User: What surface does the binder cover on this target, the SsrA-binding protein from Vibrio? The binder is a minibinder of 88 residues.

Target sequence: MKGKKQFLTENRKARHDYFFNEELEAGVVLKGWEVKSIKSGQIAMKEAYITFSNGECFIEGLSLTPVKGNAFITDEEKSRRKKLLLNKREISKLREKVQKDGITAIPYGLYLKNGLIKVMVVEAKGKKNHDKRQTVATRDWERSKARLLKSSL

Starting binder sequence: DEEDKEEILELAKEFAEELKEYGIKVEVEEIKDENDPDSPPDLLIEFMDPDGNELAFLFDGEGDLEEFEEALEEGLEQFLKLVDDEDD

Folding the sequences together gives this model.
């Protein structure tokens, strides 16, 4: 187990709903008022999720509350998507896993590293992902997996 | 660390002055922790350009000068990367 991270905020409920496979550390593009809100704890991230657009990766669904002195922040600005700072290889790999492997990318938490706010993105699978059709799909899935692995070489 | 704080603020000021000539505005704001008044304040550093690009980050008030130099360099690199992504 790696060293303990000191989260500014985290989505603890995700641990109950998902099995965590891997972690990815991403920078995030923030405005000054957003950094202040995050530092003061005026943020909720339980509705946060990852999206992909035009070869870039974003975090959406963060609920930020401006600290005093930022009265003109609109509702759209409060919930604007924020660009994640990942290299193009990392974005491509993550997008592929989400599209192909049944992986959900979850923004688990925000923390400080060397003064920069970072997002911990976890690659996870839902715990409630099996249903009554899972048994039949598992047999078909084994054959589909073999085909995909051959074509992915 | 008190000596490092004075040097950190001076470096931030010089860094902001240098970048001004390139059209990049750098602003630094001290943020105090009300729950621990004895702790050194954090620094909020903001990069901005005339095209409306902006990026902010927070530097831990307990960081030393070397860590601050690294944070400024990384922050500038991330800001310039943001500007380059908008070329298309």
């Amino acid at each position: 187990m790696k060293g303990k991270k000191q989260f500014l905020t985290e989505n603890r409920k995700a641990r109950h709903d998902y099995f965590f496979n891997e972690e990815l550390e991403a920078g995030v593009v923030l405005k000054g008022w957003e950094v202040k809100s995050i530092k003061s704890g005026q943020i909720a991230m339980k509705e946060a999720y990852i999206t992909f657009s035009n070869g870039e990766c974003f975090i959406e669904g963060l609920s930020l509350t401006p600290v005093k002195g930022n009265a003109f922040i609109t509702d759209e600005e409060k919930s604007r998507r924020k660009k994640l700072l990942l290299n193009k290889r990392e974005i491509s790999k993550l997008r592929e896993k989400v599209q192909k492997d049944g992986i959900t990318a979850i923004p688990y938490g925000l923390y400080l590293k060397n003064g920069l706010i970072k997002v911990m993105v976890v690659e996870a699978k839902g715990k409630k992902n099996h249903d009554k059709r899972q048994t039949v799909a598992t047999r078909d899935w084994e054959r589909s997996k073999a085909r995909l692995l051959k074509s992915s070489l | 660390d008190e000596e490092d704080k004075e040097e950190i603020l001076e470096l931030a000021k010089e860094f902001a002055e240098e970048l001004k000539e390139y059209g990049i505005k750098v602003e630094v704001e001290e943020i105090k922790d009300e729950n621990d008044p004895d702790s050194p304040p954090d620094l909020l550093i903001e990069f901005m350009d005339p095209d409306g690009n902006e990026l902010a980050f927070l530097f831990d008030g307990e960081g030393d000068l070397e860590e601050f130099e690294e944070a400024l360099e990384e922050g500038l690199e991330q800001f310039l990367k943001l500007v380059d992504d908008e070329d298309d």

Expert: It covers an exposed strand edge, a neighbouring helix and nearby loops, where hydrophobic side chains lie among lysines. The binder's third strand pairs its backbone with the target's Leu30. Its sheet meets the target helix carrying Gly32, Val35, Lys36 and Lys39, while its second helix lies across the target's Val29, Lys83, Leu85, Leu116 and Lys118. All structures and outcomes here are computed by a structural model, so they are plausible predictions that no measurement has confirmed.

User: Take arginine in place of Glu29 and histidine in place of Phe59. The binder's Glu29, on its first strand, forms a salt bridge with the target's Lys36, and Phe59, on its third, grazes the target's Gly115. What happens?

Expert: The pair is predicted to weaken binding greatly, and both are dropped. The model cannot place this binder reliably, so there are no new contacts to describe. Arginine would face Lys36 with a like charge, and histidine might disturb the binder's own packing, but their effects cannot be separated.

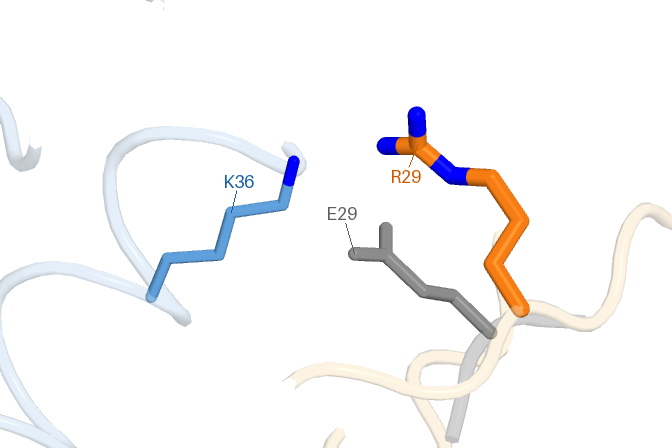
Arginine in place of Glu29 near the target's Lys36, with the old side chain gray, the new one orange and target residues blue. Each close-up shows one of several predicted models, with close polar atoms joined by dashes; only those that persist from model to model count as bonds in the text.

User: What about serine in place of Asp64, a binder loop residue with no lasting target contact?

Expert: Predicted binding stays about the same. Serine makes no lasting contact either, so the charge here seems to matter little. The starting binder remains the best design so far.

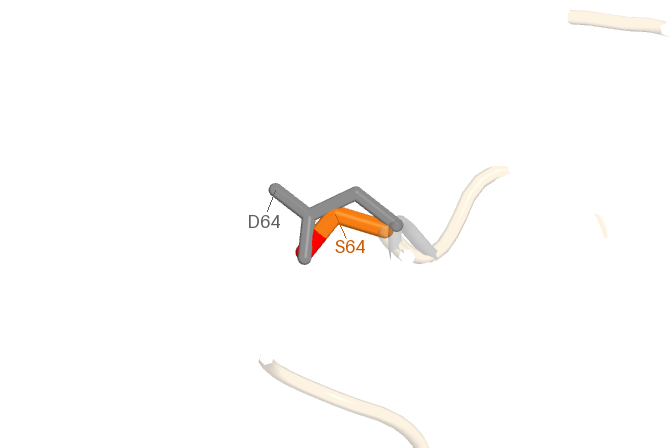
Serine in place of Asp64, with the old binder overlaid on the new pose and no target residue near enough to draw.

User: And isoleucine in place of Glu70? That glutamate is on the binder's second helix and has no steady hold on the target.

Expert: The prediction is essentially unchanged, and the substitution is left behind. Isoleucine just brushes the target's Asn114, and a glancing touch on a polar residue probably buries too little surface to help.

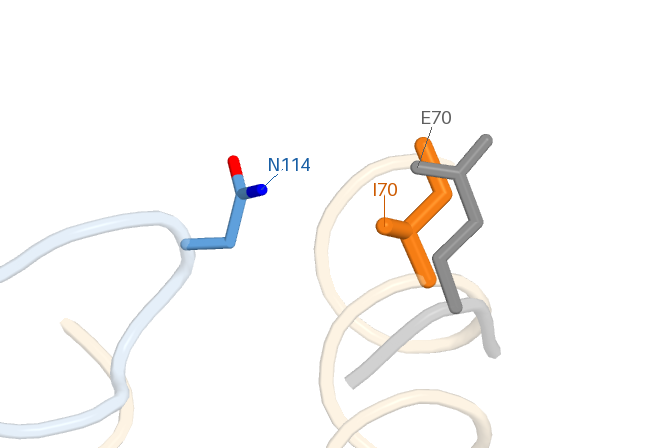
Isoleucine in place of Glu70, beside the target's Asn114.

User: Suppose that helix gets serine in place of Ala71 and glutamate in place of Asp85. Ala71 grazes the target's Asn114, while Asp85 forms a salt bridge with its Lys83 and sits near its negative Glu56.

Expert: Together they leave predicted binding much as it is, so this design is not adopted. Serine only grazes Asn114 here, and the longer acid keeps both the attraction to Lys83 and the unfavorable neighbour Glu56, which may explain the lack of change.

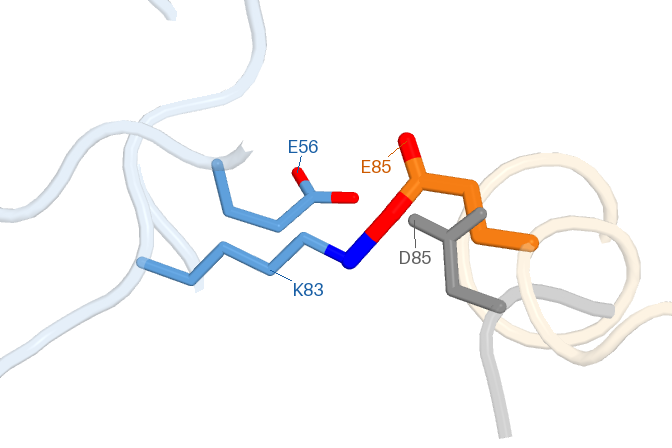
Glutamate in place of Asp85, with the target's Glu56 and Lys83.

User: How does glutamate in place of Pro50 fare? The proline is in a binder loop, without steady target contact.

Expert: No real difference is predicted, and proline stays. The glutamate finds no partner on the target, suggesting that added negative charge is of little use this far from the lysines.

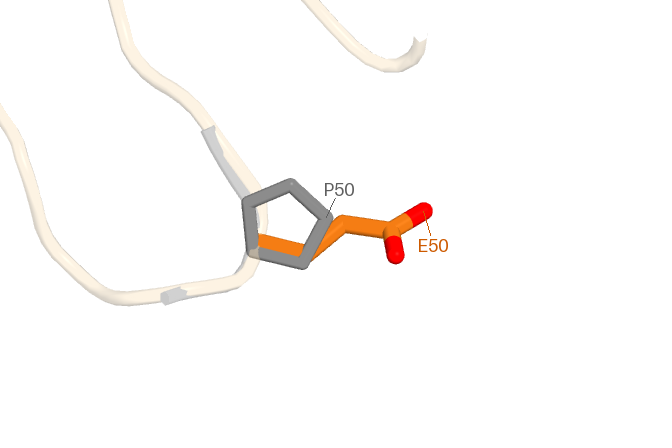
Glutamate in place of Pro50, with the old binder superimposed on the new pose and no target residue within drawing range.

User: What of arginine in place of Glu73, which is on the binder's second helix and makes no consistent target contact?

Expert: Binding is predicted to be about as strong as before, and the substitution is not kept. Arginine has no steady contact either, yet the pose shifts. The binder's Glu74 loses its packing on the target's Leu116 and its salt bridge with Lys118, and the binder's Asp85 parts from the target's Lys83. The contacts do not explain why those losses cost so little.

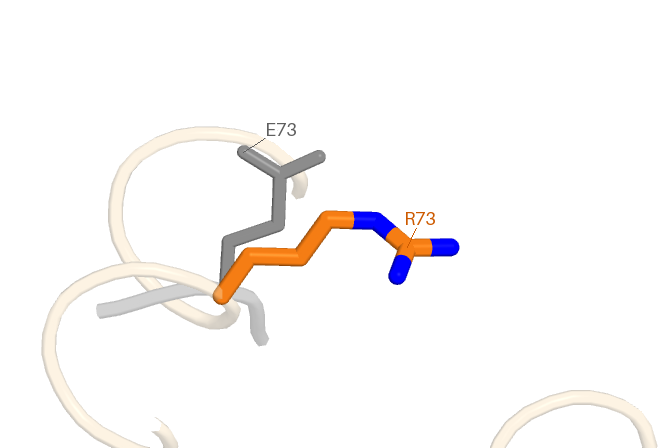
Arginine in place of Glu73, with the old binder overlaid on the new pose and no target residue close enough to show.

User: Consider threonine in place of Leu55, on the binder's third strand. The leucine lightly touches the target's Leu30 and Leu85.

Expert: This is neutral for predicted binding, so the starting binder still stands. Threonine lightly touches the target's Val29 and Leu30. It generally suits strands, and it seems to exchange one marginal fit for another.

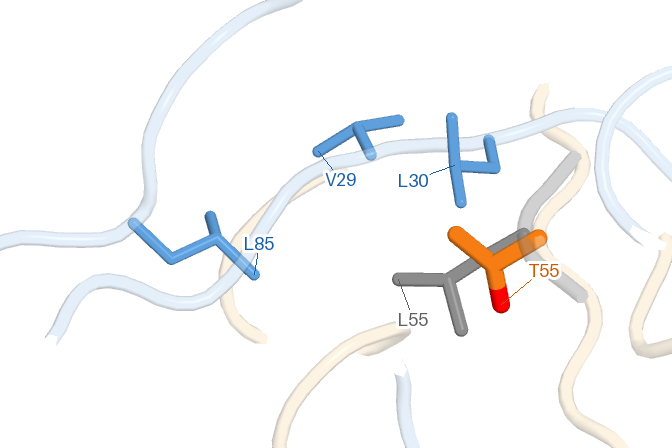
Threonine in place of Leu55, with the target's Val29, Leu30 and Leu85.

User: What about methionine in place of Leu58, together with serine in place of Asp64? Leu58, on the third strand, rests against the target's Val35 and Lys39 and makes a backbone hydrogen bond with its Gly115. Asp64 has no steady contact.

Expert: This design is predicted to strengthen binding and becomes the best design so far, with both substitutions carried forward. Met58 lies against Val35, Lys39 and now Lys36, although the Gly115 bond is gone. The binder's Leu82 also gains packing on the target's Lys83. Since Ser64 alone makes no apparent difference and still lacks contacts, methionine is the likely cause. Its flexible chain can probably follow the hydrocarbon stems of the lysines better than branched leucine does.

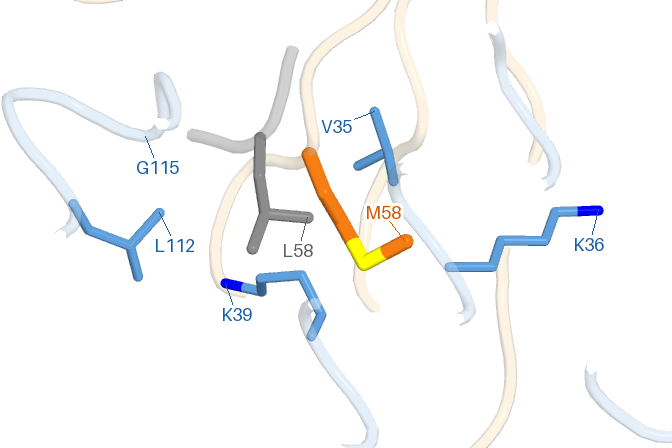
Methionine in place of Leu58, among the target's Val35, Lys36, Lys39, Leu112 and Gly115.

User: On that same strand, take lysine in place of Glu54 and tryptophan in place of Phe57. Glu54 packs against the target's Lys31, and Phe57 against its Gly115 and Leu116.

Expert: A large loss of binding is predicted, and neither is retained. No dependable pose emerges. Lysine could repel Lys31, and tryptophan could crowd the strand pairing, but either or both may be responsible.

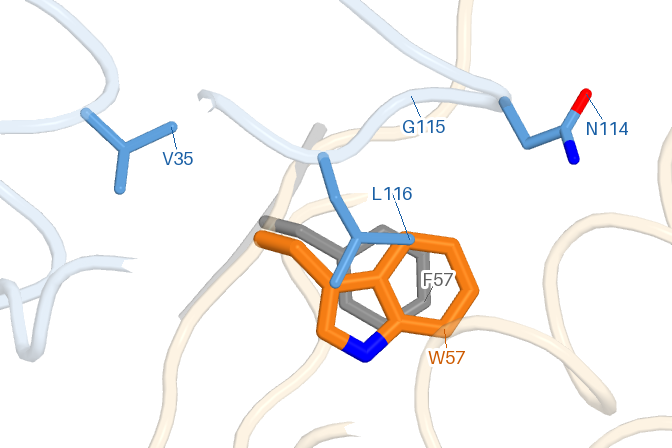
Tryptophan in place of Phe57, with the target's Val35, Asn114, Gly115 and Leu116.

User: And phenylalanine in place of Glu46, on the binder's second strand? In the best design so far, that glutamate only skims the target's Gly32.

Expert: Phenylalanine is predicted to weaken binding sharply and is discarded. The model settles on no trustworthy arrangement, so any reason is tentative. Glycine lets the target's backbone come close, perhaps leaving no room for a rigid ring.

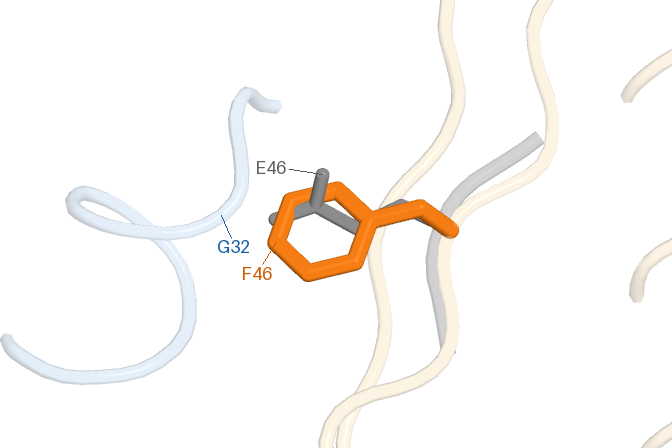
Phenylalanine in place of Glu46 near the target's Gly32, with the variant overlaid on the earlier design's pose.

User: What happens with glutamine in place of Lys81 and glutamine in place of Asp88? The binder's Lys81, on the second helix, grazes the target's Leu85. Asp88, at the binder's tip, has no steady contact.

Expert: They are predicted to strengthen binding greatly, and both enter the best design so far. Gln81 packs against Leu85 and hydrogen bonds to the backbone of the target's Leu86. Gln88 has no steady contact in this design, and the binder's Glu86 comes near the target's like-charged Glu56. A neutral amide at position 81 plausibly suits a leucine beside exposed backbone, and it removes a positive charge near a lysine-rich surface. Neither substitution appears alone, though, so the gain belongs to the pair.

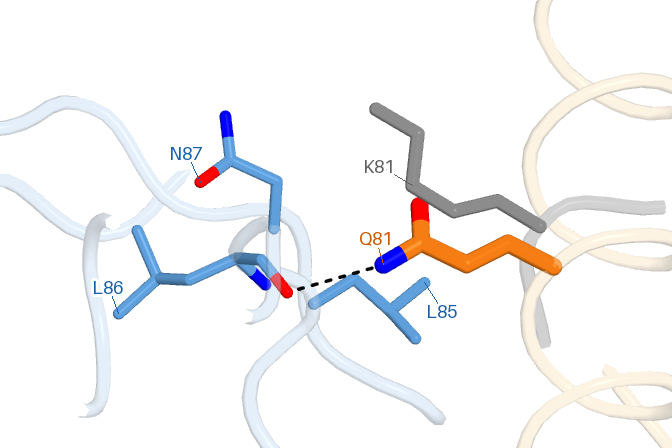
Glutamine in place of Lys81, with the target's Leu85, Leu86 and Asn87.

User: How about tyrosine in place of Glu74? This second-helix glutamate now hydrogen bonds to the target's Asn114, packs on its Leu116 and forms a salt bridge with its Lys118.

Expert: Predicted binding is much weaker, so glutamate stays. Tyrosine lies against all of those residues and hydrogen bonds to Lys118, but cannot pair charges with it. The binder's Gln81 loses its hold on the target's Leu85 and Leu86, and Met58 leaves the target's Lys36. Met58 regains the Gly115 backbone bond, and the binder's Asp42 bridges to the target's Lys39, apparently without compensating. The ring probably both sacrifices a useful charge and unsettles the helix's fit.

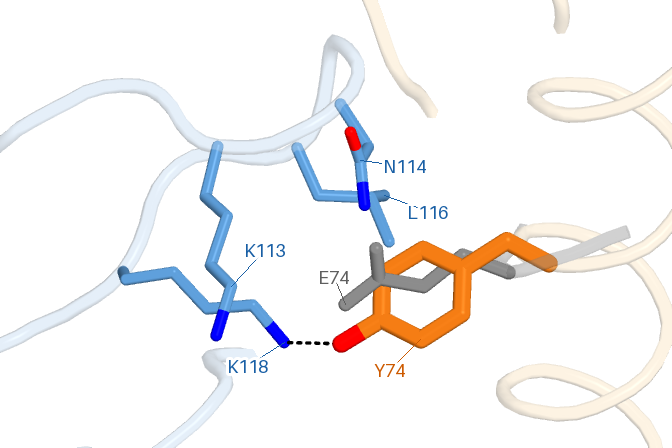
Tyrosine in place of Glu74, with the target's Lys113, Asn114, Leu116 and Lys118.

User: What does serine in place of Ala71 do by itself? The alanine now brushes the target's Asn114 and Leu116.

Expert: It is predicted to strengthen binding and joins the best design so far. The serine hydrogen bonds to the backbone of Asn114, adding a polar link with little bulk. That bond is absent when serine accompanies Glu85 in the starting binder, so its value seems to depend on how the surrounding residues position the helix.

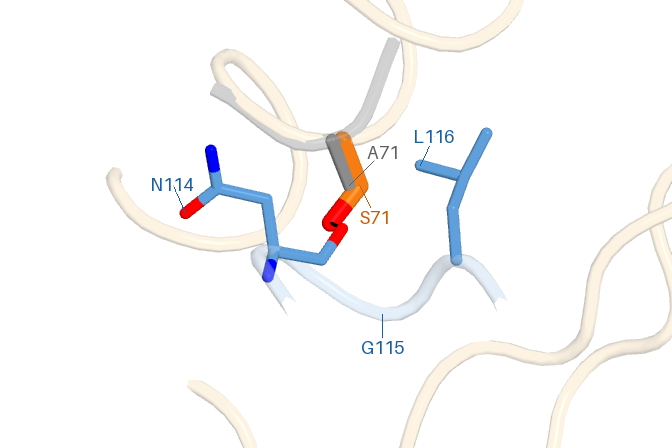
Serine in place of Ala71, with the target's Asn114, Gly115 and Leu116.

User: And proline in place of Lys32, a binder loop residue that keeps no contact with the target?

Expert: Predicted binding hardly moves, and lysine is retained. Proline also stays clear of the target, and any stiffening of the loop apparently does little for the interface.

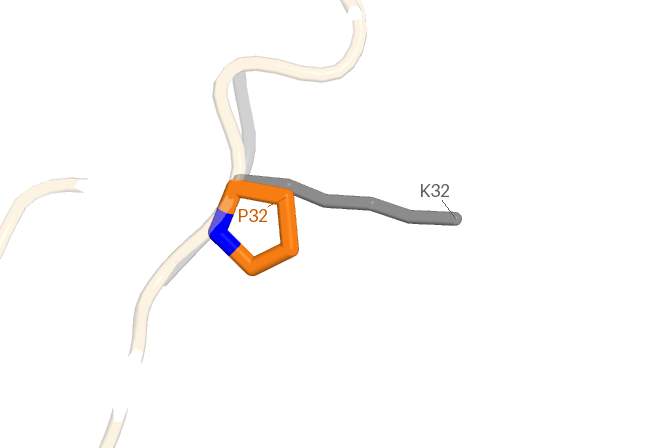
Proline in place of Lys32, with no target residue near enough to draw.

User: What about phenylalanine in place of Met58, which lies against the target's Val35, Lys36 and Lys39?

Expert: That is predicted to weaken binding, so methionine remains. The ring keeps Val35 and Lys39, reaches the target's Leu112 and restores the Gly115 backbone bond, but misses Lys36. The binder's Glu54 also loses a salt bridge with the target's Lys31. Both leucine and phenylalanine make the Gly115 bond and miss Lys36, which suggests that flexible reach along the target helix is worth more here than that bond.

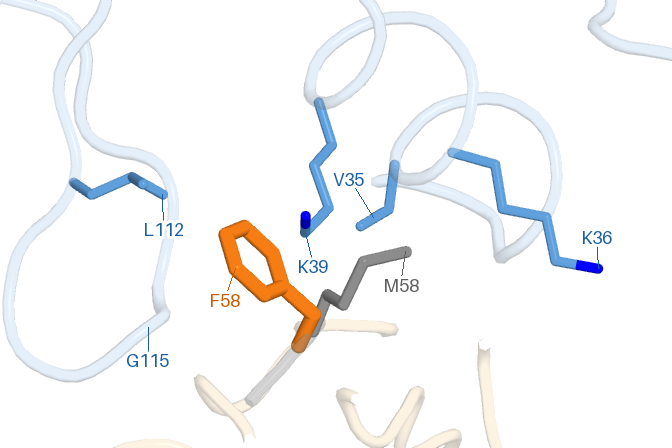
Phenylalanine in place of Met58, among the target's Val35, Lys36, Lys39, Leu112 and Gly115.

User: Take aspartate in place of Gln78, on the binder's second helix. The glutamine rests on the target's Leu85 and Leu116.

Expert: Stronger binding is predicted, making this the best design so far. Aspartate keeps both leucine contacts and adds a salt bridge with the target's Lys118, the likely source of the gain. The binder's Glu70 and Glu74 gain packing on the target's Asn114 and Lys113, respectively, and Met58 gains a backbone hydrogen bond to its Lys39. The binder's Asp85 also escapes the target's Glu56. These changes seem to outweigh losing Leu44's contact with the target's Lys36 and Glu54's salt bridge with its Lys31.

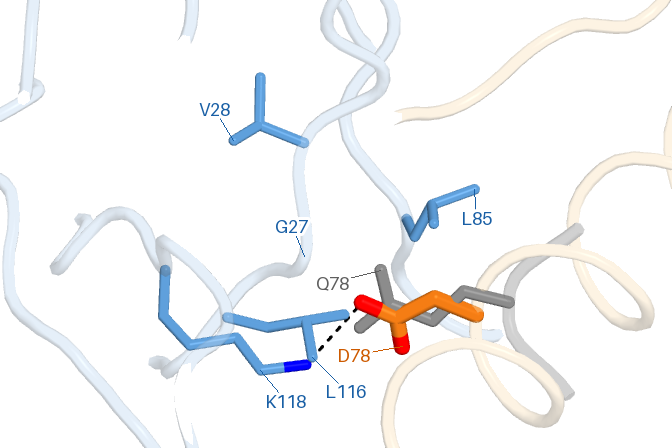
Aspartate in place of Gln78, with the target's Gly27, Val28, Leu85, Leu116 and Lys118.

User: Which design is best overall, and what does this target want from a binder?

Expert: The best carries Met58, Ser64, Ser71, Asp78, Gln81 and Gln88. It has a confidently modelled interface and is predicted to bind far more strongly than the starting binder.

Final sequence: DEEDKEEILELAKEFAEELKEYGIKVEVEEIKDENDPDSPPDLLIEFMDPDGNELAFMFDGEGSLEEFEESLEEGLEDFLQLVDDEDQ

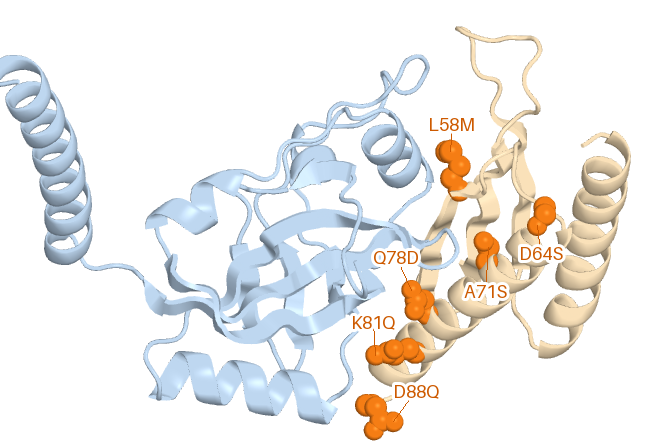
The final complex, with the target pale blue, the binder pale orange and side chains that differ from the start as orange spheres.

The predictions favor a binder that pairs the backbone of Ala56 with the target's Leu30 and surrounds that pairing with hydrophobic side chains. The binder's Leu44 covers the target's Gly32 and Val35, Phe57 covers Leu116, and Leu82 covers Val29. At binder position 58, flexible methionine is preferred to leucine or phenylalanine.

Along the binder's second helix, they favor well-placed polar groups: a small hydroxyl at 71 for the backbone of the target's Asn114, and acids at 74 and 78 for its Lys118. Glutamine at 81 meets the target's Leu85 and Leu86, though its support is shared with Gln88, which hydrogen bonds to the target's Lys88 in the final model. The binder's Glu29 and Asp85 supply further acids for the target's Lys36 and Lys83.

The predictions argue against aromatic rings at binder positions 46 and 74. They also caution against positive charges at 29 and 54, histidine at 59 and tryptophan at 57, although these appear only in pairs. The substitutions at binder loop positions 32, 50 and 64, away from the target, offer no predicted gain on their own.